Scientist: How does a small protein grip a surface where acidic side chains sit among small polar and nonpolar ones? That is the problem at this site on the transcriptional antiterminator Rof from Haliscomenobacter.

The target sequence is: MHPKQPYKPISCDFYDELEAFATQQKIVLVEFETPEGNMRHCEVRIVNLQTRNKEEFVQLDNGLEVRLDYIHSVDGTLMPDHC

The starting minibinder, 63 residues long, is: NLFFDENDKRVRKYFRRLLLLLRYMKSERQVIQVAYRIAERRGFSPEAIIAIINYMLEEFRRA

Predicted structure:
């Protein structure tokens, strides 16, 4: 059993992109890492964004929920740490 | 224009982004929810958040 990593808040710019995709109901390619360390991807609409216990999640239209800090890229945009 | 900013690029980016999204929004509840979530993460004061939401609701009603 792996301990869950502490949530690391993502950049505000990237969060705003997720809100924009959800508001537009756009089908986007989401690339993310599972807690086991495996990369996955899916083409989905973002149904909602949700905060629980100071952790932020996206709800995807395929029934998956992904904590935002596990996201690698959305719609070709990499999770930023570029300056 | 109220969000026209010389020194606060977070405010400028926030307002521009919200204005571009307004035409996709379906209800006042959605306007409030989206504006609040984006503003809260950027650390705006409660007073500023309320002002932003009220401005966005006025723009939504006008469209």
């Amino acid at each position: 059993m792996h301990p869950k990593q502490p949530y690391k808040p993502i950049s505000c710019d990237f969060y705003d992109e997720l809100e924009a995709f959800a508001t537009q109901q756009k089908i986007v390619l989401v690339e993310f890492e599972t807690p086991e360390g495996n990369m996955r991807h899916c083409e989905v609409r973002i149904v909602n964004l949700q905060t629980r216990n100071k952790e932020e999640f996206v709800q995807l239209d395929n029934g998956l929920e992904v904590r935002l800090d596990y996201i690698h890229s959305v719609d070709g945009t990499l999770m930023p740490d570029h300056c | 224009n109220l969000f026209f900013d010389e020194n606060d690029k977070r405010v400028r980016k926030y307002f521009r982004r919200l204005l571009l999204l307004l035409r996709y929004m379906k209800s006042e509840r959605q306007v409030i929810q989206v504006a609040y979530r984006i503003a809260e993460r950027r650390g705006f004061s409660p007073e500023a958040i309320i002002a932003i939401i009220n401005y966005m609701l006025e723009e939504f009603r006008r469209a």

Colleague: The site is mostly helical, with Asp13, Asp16 and Glu19 alongside Ala20, Thr23 and Gln24, bordered by a loop carrying Ile10 and a strand carrying Glu56. Covering such groups strips away water, a cost that new interactions must repay. All structures and binding outcomes here come from computation, not experiment. Each variant is compared with the baseline, the best design so far.

Scientist: What does Arg41Thr do in the binder's second helix?

Colleague: It is predicted to impair binding. Arg41 hydrogen-bonds to the backbone of target Ile10, rests against Ile10 and Tyr15, and forms a salt bridge with Glu56. Threonine probably lacks the reach and charge for those jobs, though the variant has no reliable pose to inspect.

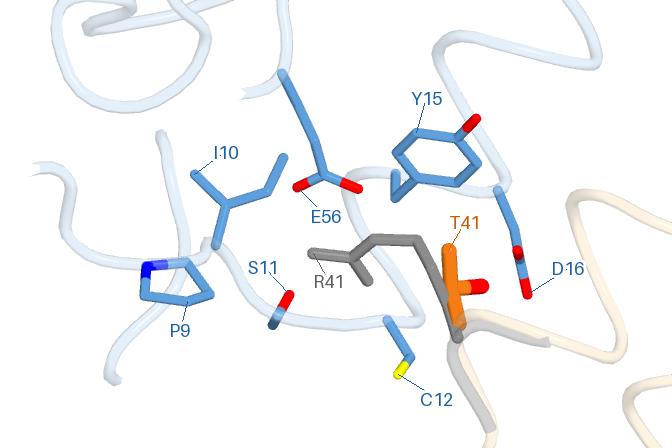
Arg41Thr is overlaid on the baseline pose, with the old side chain gray, the new one orange and target residues, including Ile10, Tyr15 and Glu56, blue. Here and below, any dashes link polar atoms that lie close in one sampled model; the description keeps to bonds found in a majority of the models.

Scientist: And Leu21Phe, in the first helix?

Colleague: Computed binding goes down. Leu21 lies against target Ala20, Thr23 and Gln24. Phenylalanine's contacts are uncertain, but since it is also hydrophobic, size or shape seems to matter here.

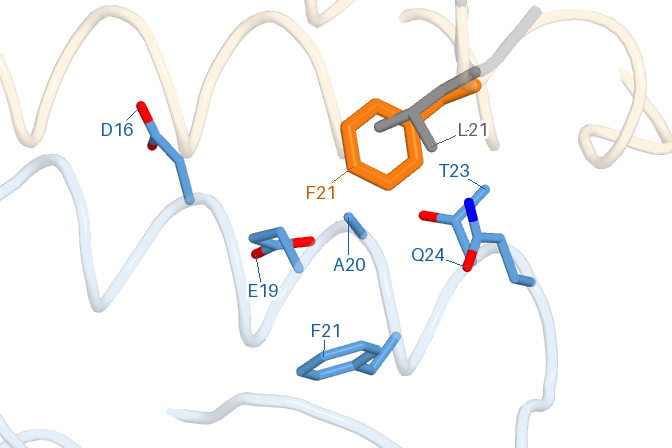
Leu21Phe is overlaid on the baseline pose near target Ala20, Thr23 and Gln24.

Scientist: How about Leu21His+Tyr24Ser?

Colleague: That is a far poorer predicted binder, with no dependable placement on the target. Both original side chains cover target Thr23 and Gln24. A polar ring and a small serine plausibly lose much of that packing, but their effects cannot be separated.

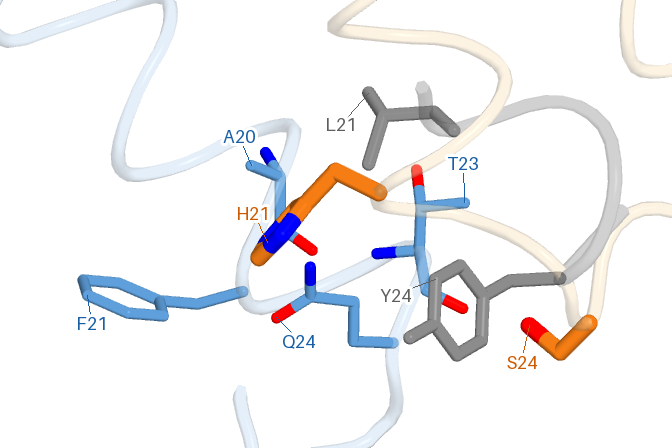
Leu21His+Tyr24Ser is laid onto the baseline pose beside target Ala20, Thr23 and Gln24.

Scientist: What happens with Lys13Arg+Leu21Tyr?

Colleague: The pair is predicted to be deleterious. Lys13, in the first helix, forms a salt bridge with target Asp13, and arginine keeps that positive charge. The new contacts are unresolved, but the phenylalanine result makes me suspect the ring at binder position 21.

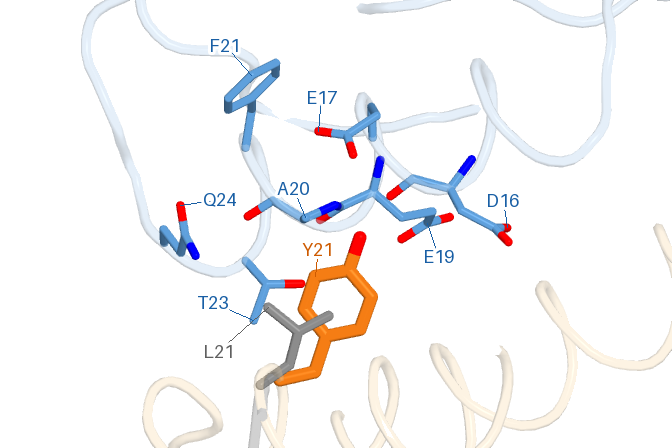
Leu21Tyr is laid onto the baseline pose near target Ala20, Thr23 and Gln24.

Scientist: And Lys13Asn+Arg41Ile?

Colleague: This variant is a poorer predicted binder. It removes the positive partners of target Asp13 and Glu56, and isoleucine's side chain cannot hydrogen-bond to the target backbone. Either substitution could be responsible, and no clear pose emerges.

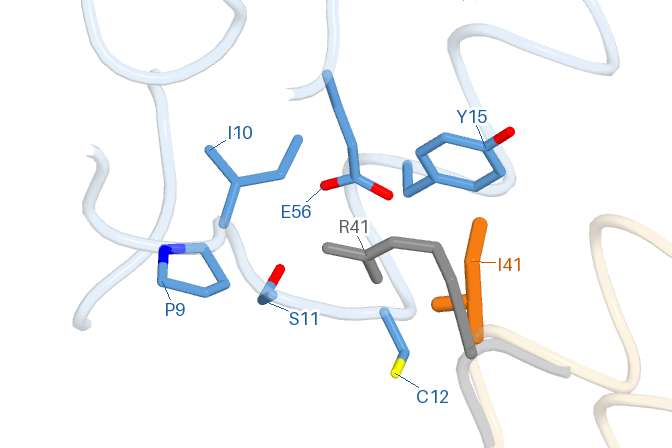
Arg41Ile is overlaid on the baseline pose beside target Ile10, Tyr15 and Glu56.

Scientist: Arg17Thr+Val34Asn changes both helices. How does it fare?

Colleague: Computed binding goes down sharply. Arg17 leans on target Asp16 and pairs with Glu17, while Val34 only grazes target Glu19 and Thr23. Asparagine may suit the second helix poorly, or threonine the first, but without a trustworthy pose the cause stays open.

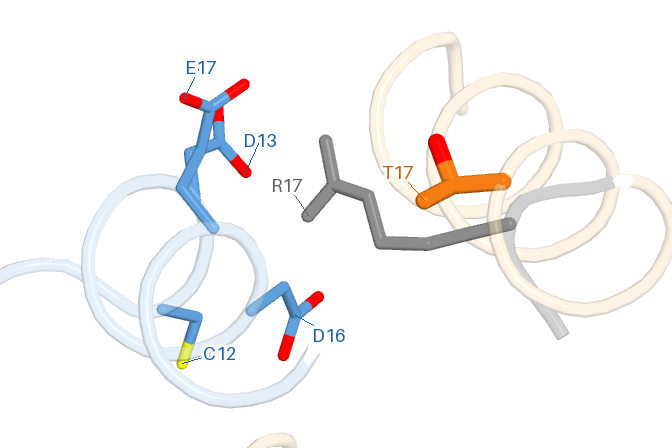
Arg17Thr is shown with target Cys12, Asp13, Asp16 and Glu17.

Scientist: What about Tyr14Arg+Leu19Val, both in the first helix?

Colleague: They are predicted to improve binding, and both enter the baseline. Neither position touches the target consistently before or after, although binder Arg17 gains packing against target Glu17. Extra positive charge may suit this acidic site, but the contacts don't establish which substitution helps.

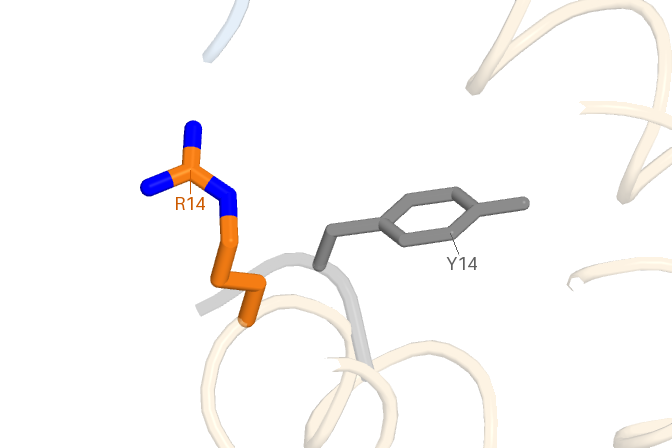
Tyr14Arg is shown with no target residue close enough to draw.

Scientist: What does Ala39Leu do in the second helix?

Colleague: It is predicted to be strongly deleterious. Ala39 has no stable contact with the target, and the variant cannot be placed confidently, so the contacts don't explain the loss.

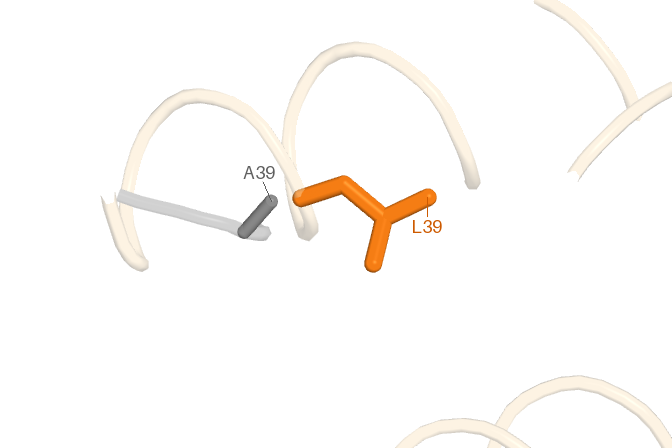
Ala39Leu is shown with no target residue within drawing range.

Scientist: And Tyr24Thr+Arg42Val?

Colleague: Together they are predicted to impair binding severely. Tyr24 covers target Thr23 and Gln24, while Arg42, in the second helix, touches target Cys12 and forms salt bridges with Asp13 and Asp16. The new geometry is uncertain, but short, uncharged replacements probably sacrifice interactions at both patches.

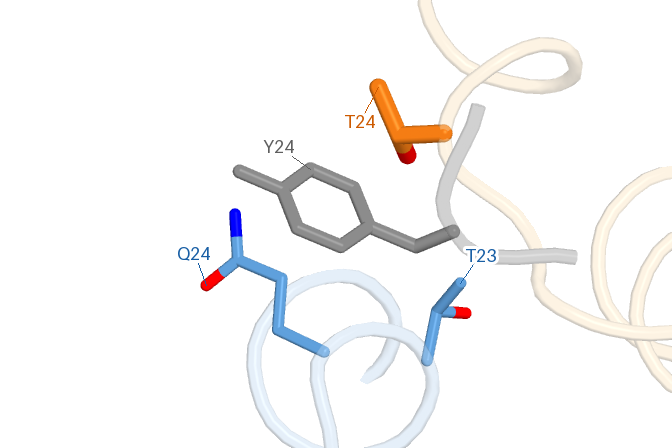
Tyr24Thr is overlaid on the baseline pose beside target Thr23 and Gln24.

Scientist: What about Tyr24Leu alone?

Colleague: Computed binding goes down steeply, and this time position 24 is isolated. Leucine's placement is unclear, but hydrophobicity seems insufficient. Tyrosine's broad ring with its polar tip may be better suited to lying across target Thr23 and Gln24.

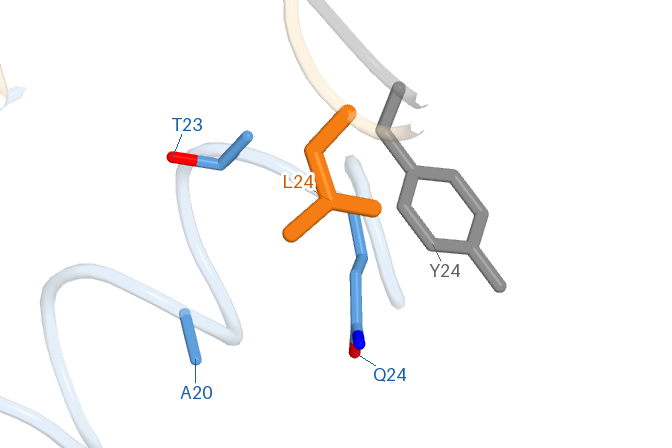
Tyr24Leu is laid onto the baseline pose near target Ala20, Thr23 and Gln24.

Scientist: How does Arg17Asn+Ala63Gln compare?

Colleague: It is a better predicted binder and becomes the baseline. Arg17's packing and salt bridge with target Glu17 disappear, and Asn17 makes no lasting contact. Position 63, at the binder's C-terminus, has none in either form. The gain is unexplained, but that salt bridge appears dispensable.

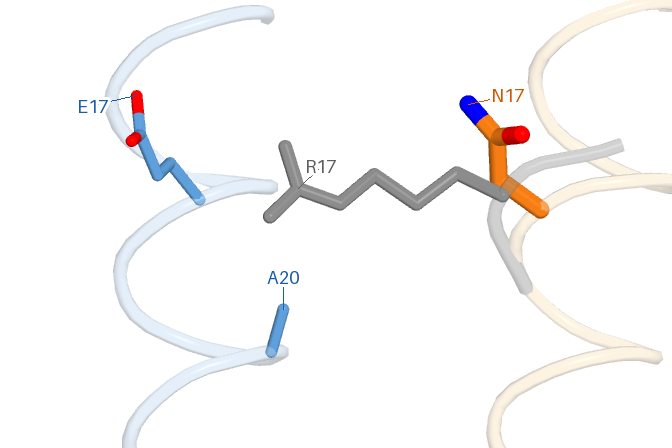
Arg17Asn is shown with target Glu17 and Ala20.

Scientist: What comes of Arg37Trp+Arg41Lys, in the second helix?

Colleague: The combination is predicted to be highly deleterious. Arg37 lies against target Tyr15 and Glu19, pairing with the latter's charge. Arg41 now hydrogen-bonds to the backbone of target Ile10 and Ser11 while still bridging to Glu56. Tryptophan loses a charge, and lysine lacks arginine's flat, branched array of hydrogen-bond donors. With no reliable pose, either could be at fault.

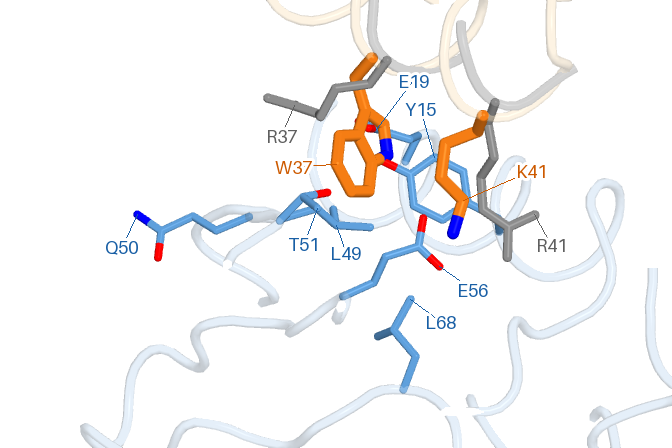
Arg37Trp+Arg41Lys is overlaid on the baseline pose near target Tyr15, Glu19 and Glu56.

Scientist: And Ile38Tyr+Arg41Glu?

Colleague: That makes a much poorer predicted binder. Ile38, in the second helix, sits against target Asp16 and Glu19, where tyrosine may be too bulky. Glutamate at binder position 41 could repel target Glu56. Both ideas rest on the old contacts, since the new ones are undetermined.

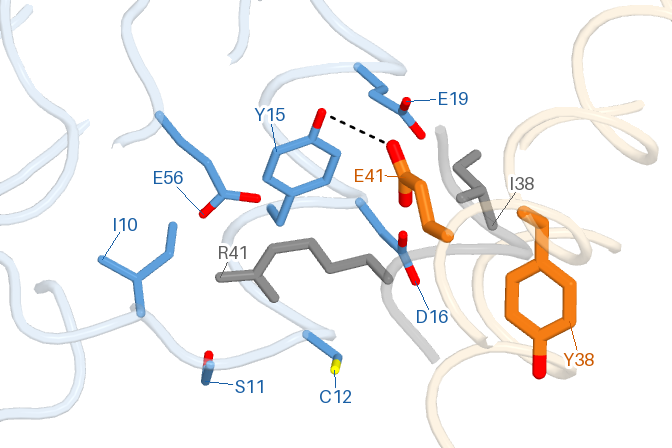
Ile38Tyr+Arg41Glu is shown with target Ile10, Tyr15, Asp16, Glu19 and Glu56.

Scientist: What about Tyr24His+Arg41Glu?

Colleague: Again computed binding goes far down, and no convincing pose remains. The same charge reversal now accompanies a smaller ring at the position facing target Thr23 and Gln24. The earlier single substitutions suggest that both binder positions are sensitive.

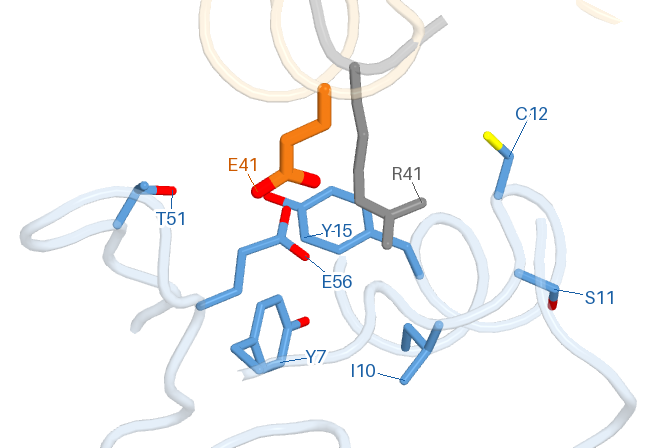
Arg41Glu is laid onto the baseline pose beside target Ile10, Ser11, Tyr15 and Glu56.

Scientist: How does Arg14Glu+Arg37His fare?

Colleague: It is predicted to impair binding greatly. In the current baseline, Arg14 has salt bridges to target Asp13 and Asp16, and Arg37 has one to target Glu19. The variant's arrangement is uncertain, but glutamate would likely repel the aspartates, and mostly neutral histidine is a weak stand-in for arginine.

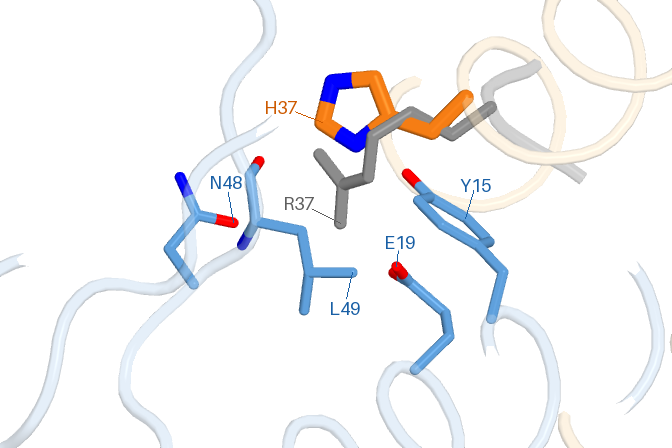
Arg37His is shown with target Tyr15, Glu19, Asn48 and Leu49.

Scientist: And Arg23Lys+Ala39Leu, one in each helix?

Colleague: The pair is predicted to be beneficial, so both are carried forward. Neither position engages the target steadily, before or after, leaving the gain unexplained. Ala39Leu alone is strongly deleterious in the earlier prediction, so its effect seems to depend on context. That could mean Lys23, or the Asn17 and Gln63 now in the baseline.

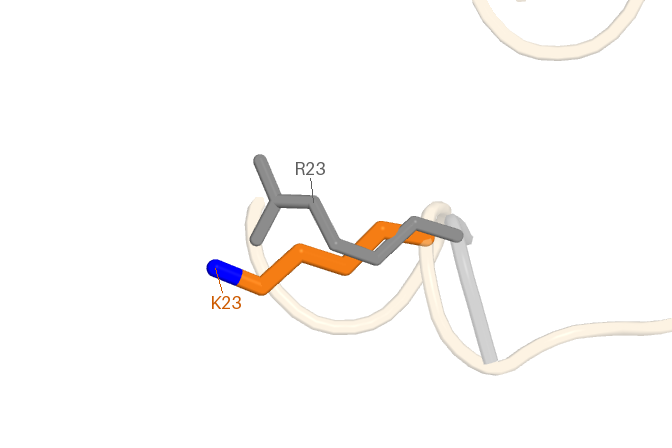
Arg23Lys is shown with no target residue near enough to include.

Scientist: What does Phe15Arg do in the first helix?

Colleague: Computed binding goes up, and the substitution joins the baseline. Neither side chain holds a contact with the target. Elsewhere, binder Arg14 loses its bridge to target Asp13, and binder Leu21 its packing against target Gln24. Longer-range attraction to the acidic site might help, but the contacts don't account for the result.

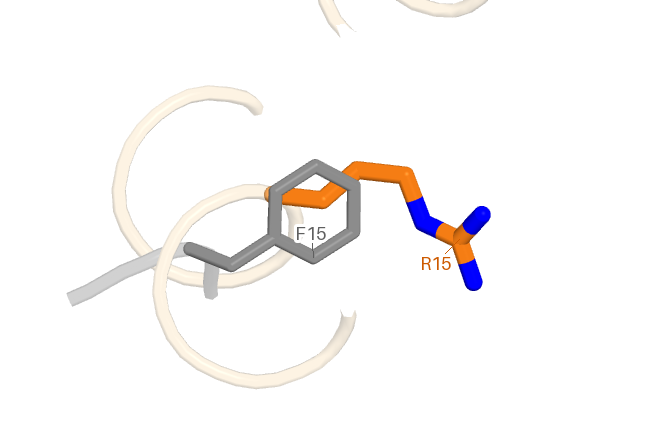
Phe15Arg is shown with no target residue in drawing range.

Scientist: What about Leu21Lys+Met25Val?

Colleague: It is a far poorer predicted binder. Leu21 rests on target Ala20, and Met25, in the loop after the first helix, on target Thr23. Lysine may put a charge against a nonpolar spot, and valine may fall short of methionine's reach, though there is no firm pose to check.

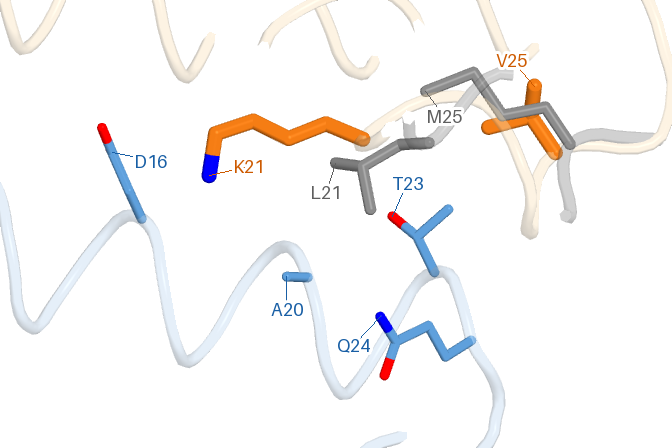
Leu21Lys+Met25Val is overlaid on the baseline pose near target Asp16, Ala20, Thr23 and Gln24.

Scientist: Which design ranks highest overall?

Colleague: The one carrying Tyr14Arg+Phe15Arg+Arg17Asn+Leu19Val+Arg23Lys+Ala39Leu+Ala63Gln. It is a far better predicted binder than the start, with a confidently modelled interface.

Its sequence is: NLFFDENDKRVRKRRRNLVLLLKYMKSERQVIQVAYRILERRGFSPEAIIAIINYMLEEFRRQ

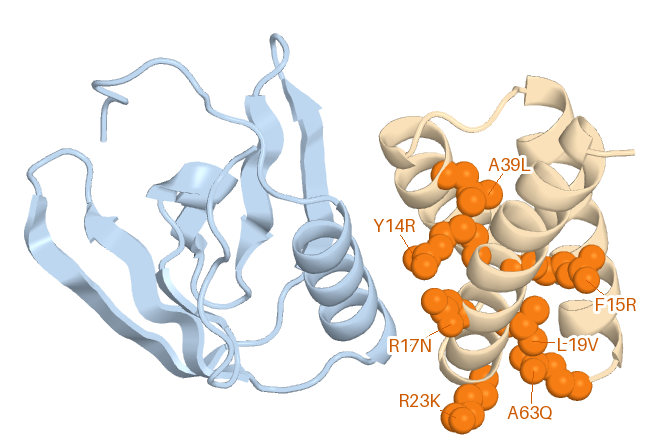
The final complex is shown with the target pale blue, the binder pale orange and the side chains that differ from the start as orange spheres.

Scientist: So what does this target want from a binder?

Colleague: The predictions favor arginines facing its acids: binder Arg14 with target Asp16, Arg37 with target Glu19, and Arg42 with target Asp13 and Asp16. Binder Arg41 combines a bridge to target Glu56 with hydrogen bonds to the backbone of Ile10 and Ser11, and every variant replacing it ranks lower.

They also favor closely fitted, uncharged packing: binder Leu21 on target Ala20, the Tyr24 ring across target Thr23 and Gln24, flexible Met25 on target Thr23, and compact Ile38 against target Asp16 and Glu19. Single substitutions support the choices at binder positions 21, 24 and 41, while the others rest on contacts and combined changes.

The predictions argue against rings or charge at 21, smaller side chains at 24, and acids at 14 or 41. They favor keeping this core and varying the positions around it, where added positive charge may help and where a substitution's effect can depend on the rest of the sequence.